A nanobody against a DUF6888 domain-containing protein

The site on this DUF6888 domain-containing protein from Nostocaceae posed a mixed chemical problem. Its helices and strands presented leucines, isoleucines and valines interspersed with charged residues, so a binder had to cover greasy surface without leaving buried polar groups unpaired. Every statement about binding here rests on prediction, with structures and outcomes alike computed rather than measured.

Target sequence: MMYFIPVHTALVFMYPHPNIPTQEQALKFFLVCVDLSNLLLTIELVRLDARTNQIYILASKDIEILIYPNGYVRIL

Starting nanobody: QLQLVESGGGLVQAGGSMRLSCAASGSIDAAYMGWHRQAPGKQRELVAAIVYDKIIYDDSVKGRFTISRDNTKNTVYLQMNSLKVEDTAVYYCARKEGILLSETYWGQGTQVTVSS

Co-folded model of the target and the binder:
Amino acid sequence: MMYFIPVHTALVFMYPHPNIPTQEQALKFFLVCVDLSNLLLTIELVRLDARTNQIYILASKDIEILIYPNGYVRIL
Amino acid sequence: QLQLVESGGGLVQAGGSMRLSCAASGSIDAAYMGWHRQAPGKQRELVAAIVYDKIIYDDSVKGRFTISRDNTKNTVYLQMNSLKVEDTAVYYCARKEGILLSETYWGQGTQVTVSS
């Protein structure tokens, strides 16, 4: 006698959770943008790195800024 | 109240040299000390800056212009060599003590005119 048993399905998340900046990162990003704007510097690229959860900013072709998940701001 | 006074501008023939000075009323040990310029009908743009320990240049001036500072005189310099007509602008000094939560100070500017 054959019967069909419900088989548990290994649920694989189709999407990783999107990286969301921390509240500290979002605040620091705004303040950095205000600083760059007050200096009339051009923001050329902004990215949230999915691997590290760091915000990367390229300004005026040569200024590289990292914002860590705890809100620490580093200029490379 | 911190003040920035630019000087050293004037008329110069193409191919010539000129040095601009930015005298500050206080310490220039700051997160940002920079030179910007504004040509007629254009937006003010970065020329060269000292950002903490890093010196940056706009591509149009690399190899021709040199930014430096003398902390004992509270003065930032822009040495401009091999000047071109397209370098004609009002040159402004800018200062920001810290990256965050600090004011940006601008000088009143000095005119540089390069004739062919």
């Amino acid at each position: 006698m054959m019967y069909f048993i419900p088989v548990h399905t290994a649920l694989v998340f189709m999407y990783p959770h999107p990286n969301i900046p921390t509240q500290e990162q979002a605040l620091k990003f705004f303040l950095v943008c205000v600083d760059l704007s007050n200096l009339l510097l051009t923001i050329e690229l902004v990215r949230l790195d999915a691997r590290t959860n760091q915000i990367y900013i390229l300004a005026s072709k040569d200024i590289e800024i990292l914002i860590y998940p705890n809100g620490y701001v580093r200029i490379l | 109240q911190l003040q920035l006074v630019e000087s050293g501008g004037g008329l110069v023939q193409a191919g010539g040299s000129m040095r601009l000075s930015c005298a500050a009323s206080g310490s220039i040990d700051a997160a940002y000390m920079g030179w910007h310029r504004q040509a007629p009908g254009k937006q003010r743009e970065l020329v060269a800056a000292i950002v903490y320990d890093k010196i940056i240049y706009d591509d149009s001036v690399k190899g021709r212009f040199t930014i430096s500072r003398d902390n004992t005189k509270n003065t930032v310099y822009l040495q401009m060599n091999s000047l071109k007509v397209e370098d004609t602008a009002v040159y402004y000094c800018a200062r920001k003590e810290g990256i965050l939560l600090s004011e940006t100070y601008w000088g009143q500017g000095t005119q540089v005119t390069v004739s062919s």

Numbering runs sequentially along each chain, not by an antibody scheme. Initially the binder's CDR3 lay along the target helix spanning K28 to L39, CDR2 met the strands around target I63 and I75, and CDR1 and the framework covered target L39 to L41. Each trial was compared with the parent, meaning the best design up to that point.

Trial 1. The binder took Y to W at position 52 in CDR2, with A to H at 94 and L to F at 100 in CDR3. Y52 had rested on target I75, A94 had grazed target L39, and L100 had touched target K28, L31 and V32 while its backbone hydrogen-bonded to D35. Engineered into the parent, these substitutions greatly loosened predicted binding. The complex could not be modelled reliably; three larger side chains suggested crowding, but none could be singled out.

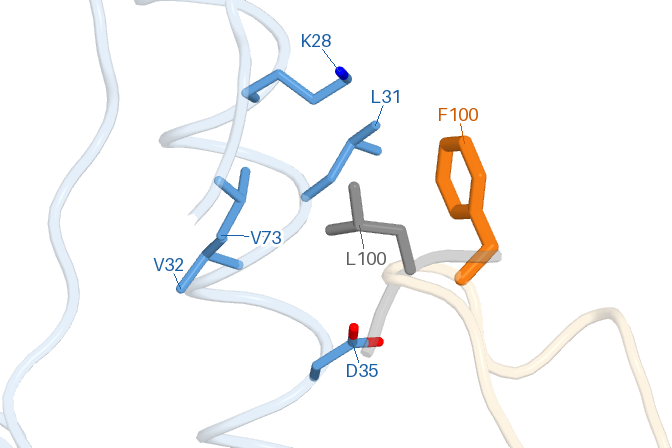
L to F at position 100, with the old side chain gray, the new one orange, and target K28, L31, V32, D35 and V73 blue. Dashes in these pictures mark polar contacts in a single prediction; the text goes by what most predictions agree on, which may be fewer bonds.

Trial 2. CDR3 received I to L at position 99, L to G at 100 and T to I at 104. I99 had touched target I75, L100 the helix, and T104 target N38 and L39. Predicted affinity improved greatly, and this design became the parent. L99 reached target V32 and I65 as well as I75, G100 kept the backbone bond to target D35, and I104 offered threonine's former partners a greasier surface. In the binder's framework, H36 settled against target L39 and L40 while L46 left target L41. Shedding the side chain at 100 may have let the nanobody reseat, though this trial alone could not apportion credit.

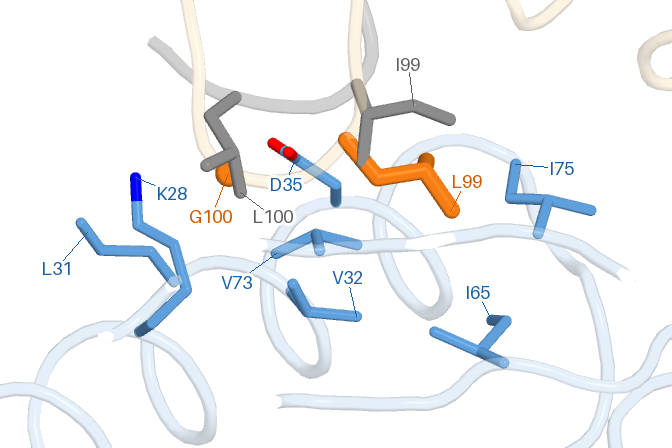
L to G at position 100 and I to L at 99, with target K28, L31, V32, D35, I65 and I75.

Trial 3. L to R at position 101 altered a CDR3 residue that only brushed target K28 and D35. The variant was predicted to be about as good a binder as the parent, which was retained. Arginine made the same glancing contacts, probably too peripheral for its charge to count.

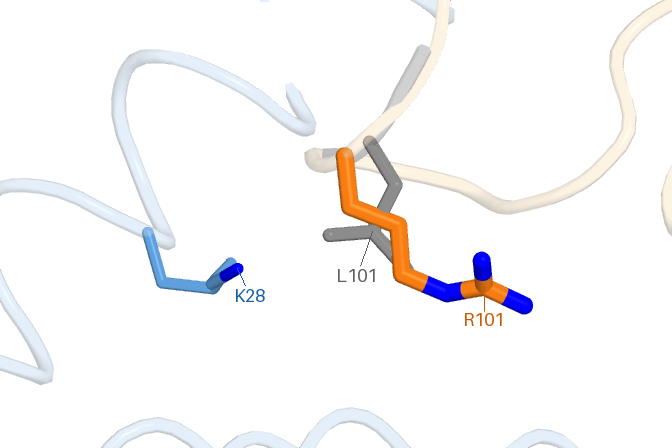
L to R at position 101, beside target K28.

Trial 4. V to I at position 51 in CDR2 accompanied K to F at 96 and L to R at 99 in CDR3. V51 had touched target I63, K96 had met target L39 and formed a salt bridge with D35, and L99 had sat among target V32, I65 and I75. Together the substitutions sharply loosened modelled binding. No dependable pose emerged. Removing a salt bridge and pushing a charge into a hydrophobic patch were both plausible causes.

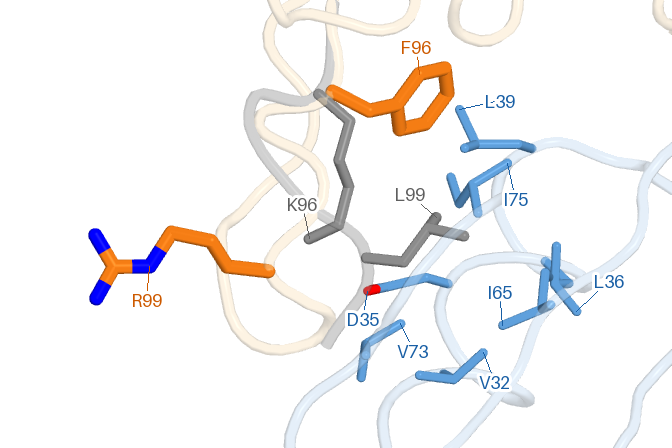
L to R at position 99 and K to F at 96, laid onto the parent's pose, with target V32, D35, L39, I65 and I75.

Trial 5. I to V at position 56 in CDR2 came with G to L at 100 and I to T at 104. On the target, the old residues had contacted I63, D35, and the N38 and L39 pair, respectively. Computed affinity fell steeply. V56 added target S60 and L100 spread over target K28, L31, V32 and V73, but T104 merely skimmed target L39 and binder L99 lost target I65. The new packing apparently came at the expense of the neighboring fit.

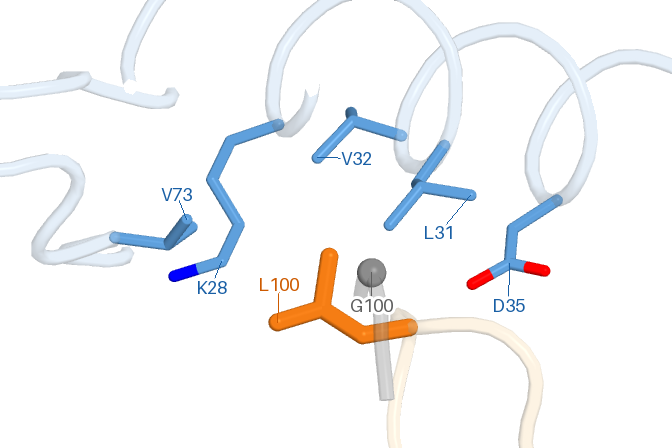
G to L at position 100, with target K28, L31, V32, D35 and V73.

Trial 6. A to S at position 30, a CDR1 site without lasting target contact, joined G to L at 100 and I to T at 104, both facing the target helix. This variant was a far worse predicted binder than the parent. S30 stayed unengaged, L100 met target L31, V32 and V73, and again T104 hardly reached the target while binder L99 lost target I65. The repetition pointed toward the shared CDR3 substitutions.

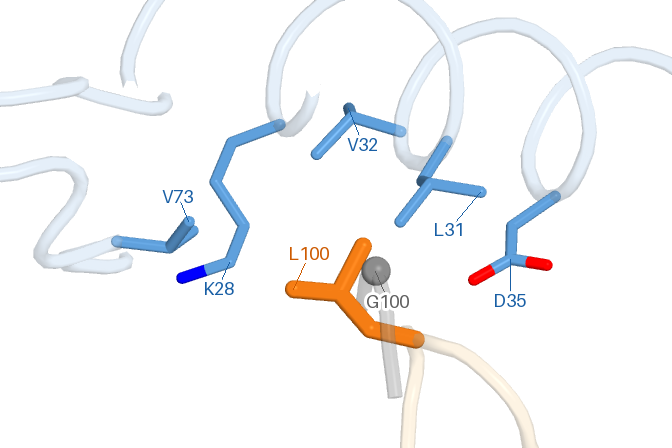
G to L at position 100, near target K28, L31, V32, D35 and V73.

Trial 7. G to R at position 100 stood alone, replacing the glycine whose backbone bonded to target D35. Introduced into the parent, it greatly loosened predicted binding. The nanobody could not be placed with confidence. Arginine might in principle have paired with that aspartate, but its bulk, and perhaps its proximity to target K28, seemed to outweigh any attraction.

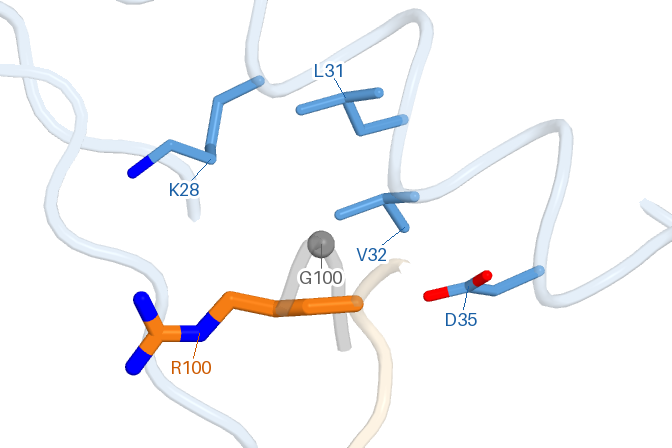
G to R at position 100, with target K28, L31, V32 and D35.

Trial 8. The substitutions were Y to E at position 32 in CDR1, I to R at 56 and I to Q at 104. Y32 had covered target L39 and L41, I56 target I63, and I104 target N38 and L39. Expected affinity weakened severely. There was no trustworthy pose to inspect, but each change put a charged or polar group against largely hydrophobic surface, where shedding water would probably go unrewarded.

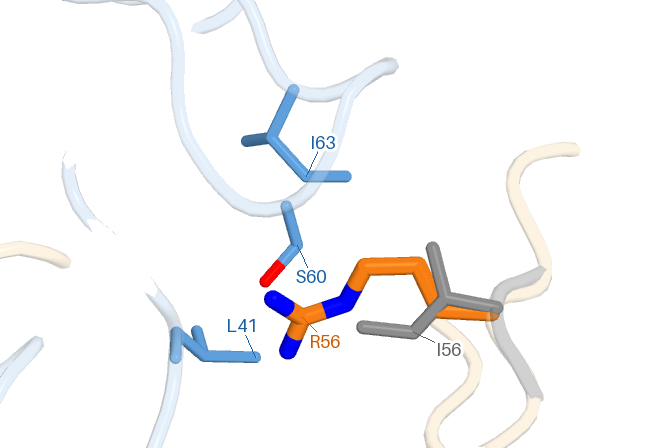
I to R at position 56, laid onto the parent's pose, with target L41, S60 and I63.

Trial 9. K to F at position 54 in CDR2 was combined with A to Y at 94 and G to K at 100. K54 had bonded to the backbone of target D62 and paired with E64, A94 had no persistent partner, and G100 had bonded to target D35. The variant was modelled as a far poorer binder than the parent. Its placement was uncertain; lysine at 100 may have acted as arginine had, though either new ring could have contributed.

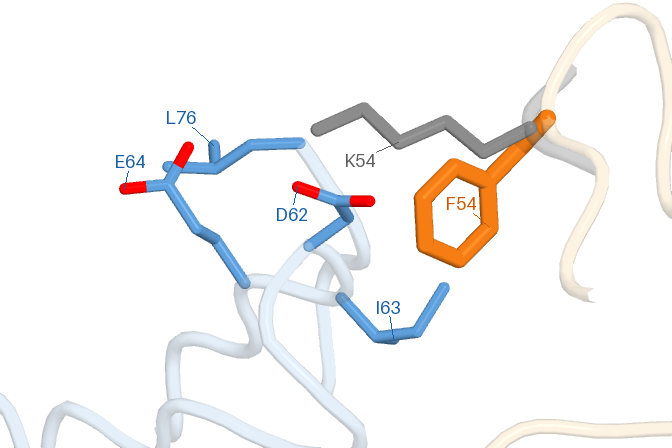
K to F at position 54, laid onto the parent's pose, with target D62, I63, E64 and L76.

Trial 10. I to Q at position 56 and G to L at 100 replaced residues contacting target I63 and D35, respectively. Built into the parent, the pair loosened computed binding by a wide margin. Yet Q56 kept target I63, added S60 and hydrogen-bonded to D62, while L100 lay against the helix and target V73. These added contacts did not explain the loss.

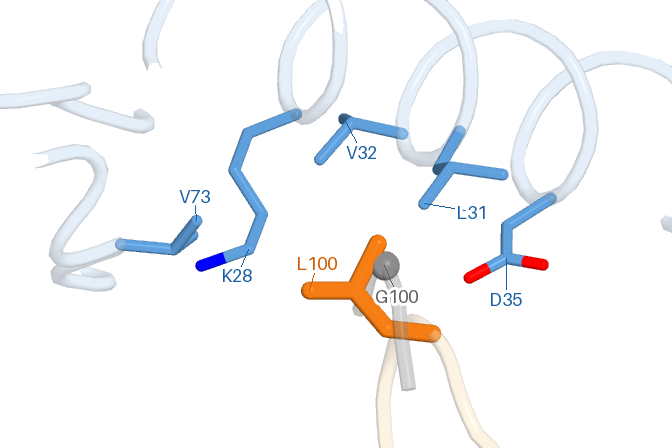
G to L at position 100, alongside target K28, L31, V32, D35 and V73.

Trial 11. K to Y at position 54 replaced the partner of target D62 and E64, and L to H at 101 changed the residue skimming target K28 and D35. Predicted affinity stayed about level, and neither substitution was kept. Y54 lay against target D62, I63, I75 and L76, bonding to the last one's backbone, while H101 remained marginal. Those gains may have been offset by losing the salt bridge and binder L99's contacts with target I65 and I75.

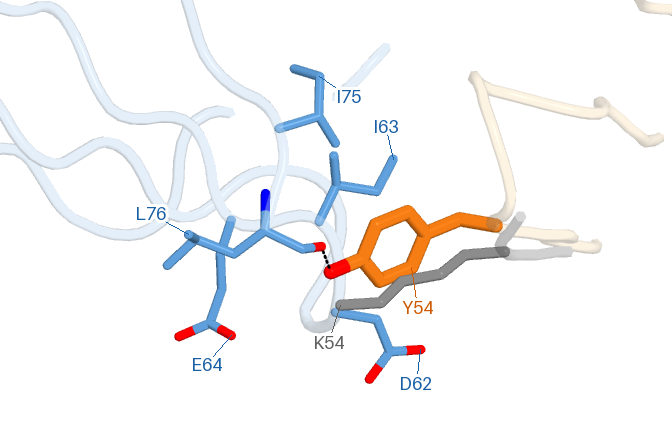
K to Y at position 54, with target D62, I63, E64, I75 and L76.

Trial 12. Y to N at position 52 exchanged the CDR2 ring resting on target I75 for a small amide. The variant was a better predicted binder than the parent and replaced it. N52 still touched target I75 and now hydrogen-bonded to its backbone. Satisfying a main-chain polar group while preserving the packing probably accounted for the gain.

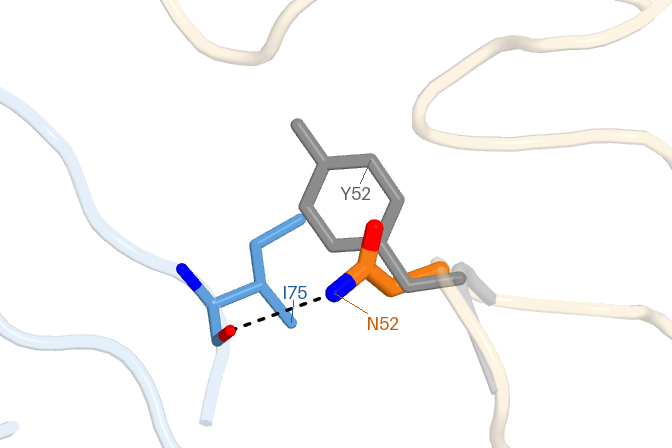
Y to N at position 52, beside target I75.

Trial 13. E to P at position 97 changed a CDR3 residue with no consistent target contact. Placed in the parent, it roughly preserved modelled binding and was not carried forward. P97 also stayed clear of the target, although binder K96 picked up target L39. The loop apparently tolerated both the lost charge and a stiffer backbone.

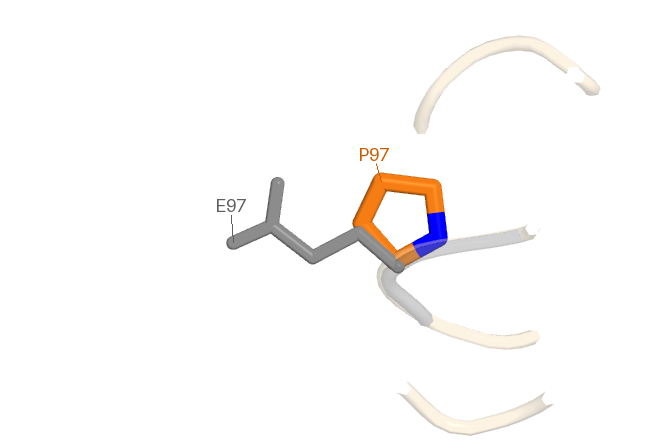
E to P at position 97, with no target residue near enough to draw.

Trial 14. G to L at position 100 was made by itself, at the residue whose backbone bonded to target D35. Predicted affinity dropped sharply. L100 kept that bond and touched target K28, L31 and V32, but binder H36 left target L39 and L40, and binder N52 lost its hydrogen bond. Binder L46 returned to target L41, as in the starting design. Leucine thus seemed to act as a wedge, gaining local contact while shifting the rest of the interface.

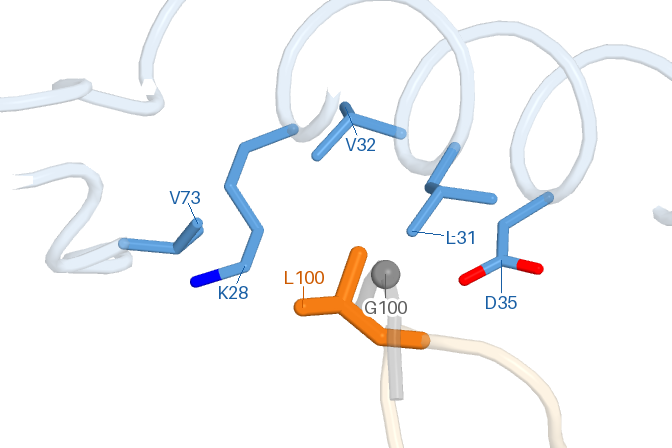
G to L at position 100, with target K28, L31, V32, D35 and V73.

Trial 15. CDR3 took L to E at position 101 and S to G at 102. L101 had grazed target K28 and D35, and S102 had no regular partner. The variant was computed to bind better than the parent and succeeded it. Contacts at both positions were unchanged, although binder G100 now bonded through its backbone to target K28 as well as D35. Attraction between glutamate and that lysine, or a turn eased by glycine, might have helped; the two were not separated.

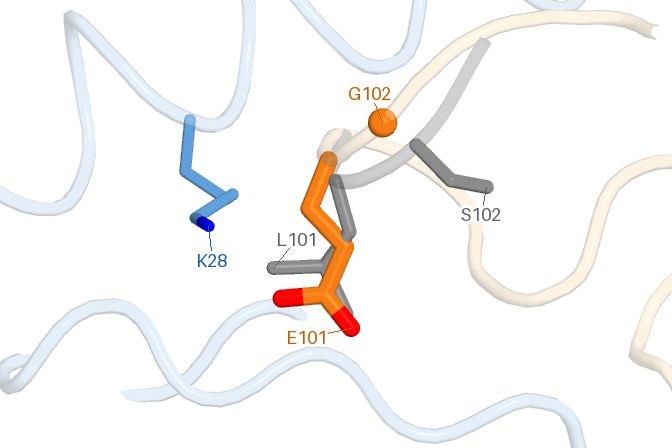
L to E at position 101 and S to G at 102, with target K28.

Trial 16. G to L at position 100 was made in this altered loop, where glycine bonded to target K28 and D35. Engineered into the new parent, it greatly loosened predicted binding. L100 lay on target K28, L31 and V32 but kept only the bond to D35. Binder H36 again lost its packing and binder N52 its hydrogen bond, suggesting that the neighboring substitutions had made no room for a side chain.

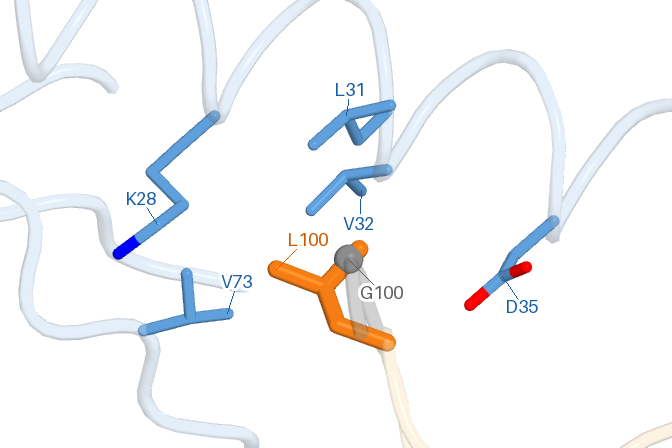
G to L at position 100, near target K28, L31, V32, D35 and V73.

Trial 17. Y to W at position 32 enlarged the ring over target L39 and L41, while N to S at 52 shortened the residue bonded to target I75. Modelled affinity weakened greatly. W32 kept the same partners, but S52 lost steady contact, and binder V51 and K54 came off target I63. Serine was probably too short, and tryptophan may also have displaced CDR2.

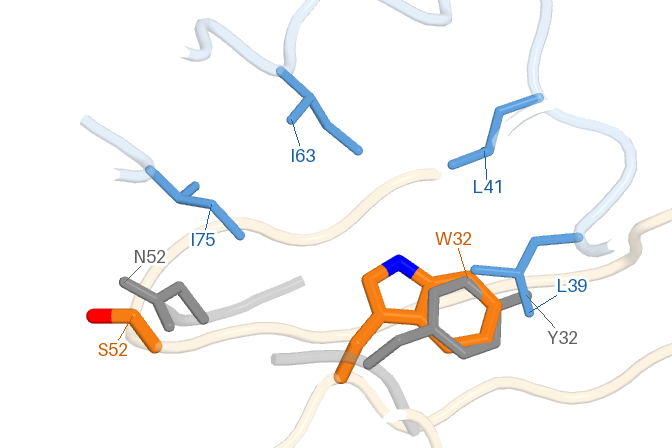
Y to W at position 32 and N to S at 52, with target L39, L41, I63 and I75.

Trial 18. Y to W at position 32 came with D to Q at 53 in CDR2 and G to L at 100. Y32 had covered target L39 and L41, D53 had been unengaged, and G100 had bonded to target K28 and D35. The variant was a far worse predicted binder than the parent. W32 traded target L41 for I75, Q53 remained free, and L100 met target L31 and V32. Binder N52 lost its hydrogen bond, consistent with the leucine wedge, though tryptophan's share was unresolved.

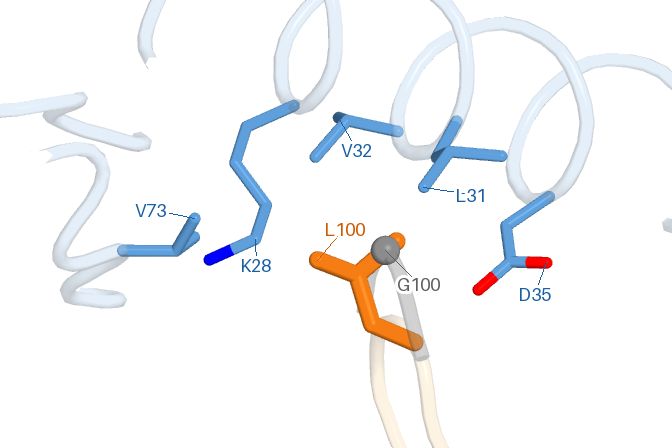
G to L at position 100, alongside target K28, L31, V32, D35 and V73.

The best design came from trial 15, carrying N52, L99, G100, E101, G102 and I104. It was predicted to bind far better than the starting nanobody, with a confidently modelled interface.

Final sequence: QLQLVESGGGLVQAGGSMRLSCAASGSIDAAYMGWHRQAPGKQRELVAAIVNDKIIYDDSVKGRFTISRDNTKNTVYLQMNSLKVEDTAVYYCARKEGLGEGEIYWGQGTQVTVSS

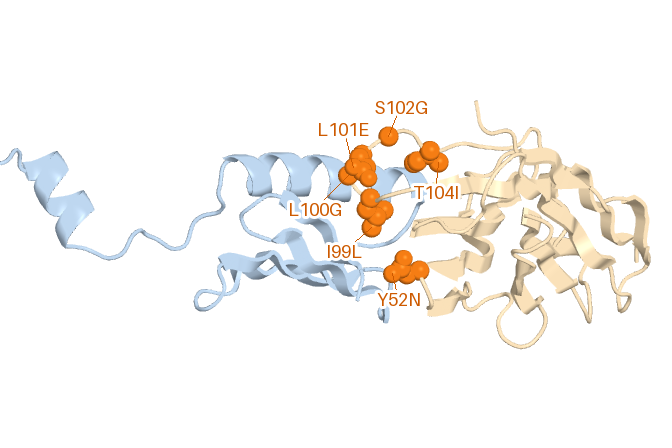
The final complex, with the target pale blue, the binder pale orange, and side chains that differ from the start as orange spheres.

The predictions most clearly favored glycine at binder position 100, with its backbone bonded to target K28 and D35, and asparagine at 52, reaching the backbone of target I75. Around these, the favored design placed hydrophobic side chains on hydrophobic surface: L99 on target V32, I65 and I75, V51 and I56 on target I63, and Y32 and I104 around target L39, supported by framework H36. Charged binder residues met complementary partners, K96 with target D35, K54 with target E64 and D59 with target K61. The individual worth of these packing contacts and salt bridges was not isolated, and positions 54, 97 and 101 tolerated some change.

The predictions disfavored every side chain tried at 100, along with combinations that put charge on the hydrophobic patches, removed the lysine at 96 or introduced tryptophan at 32. They favored a close fit across both helix and strands over extra contact at any one position.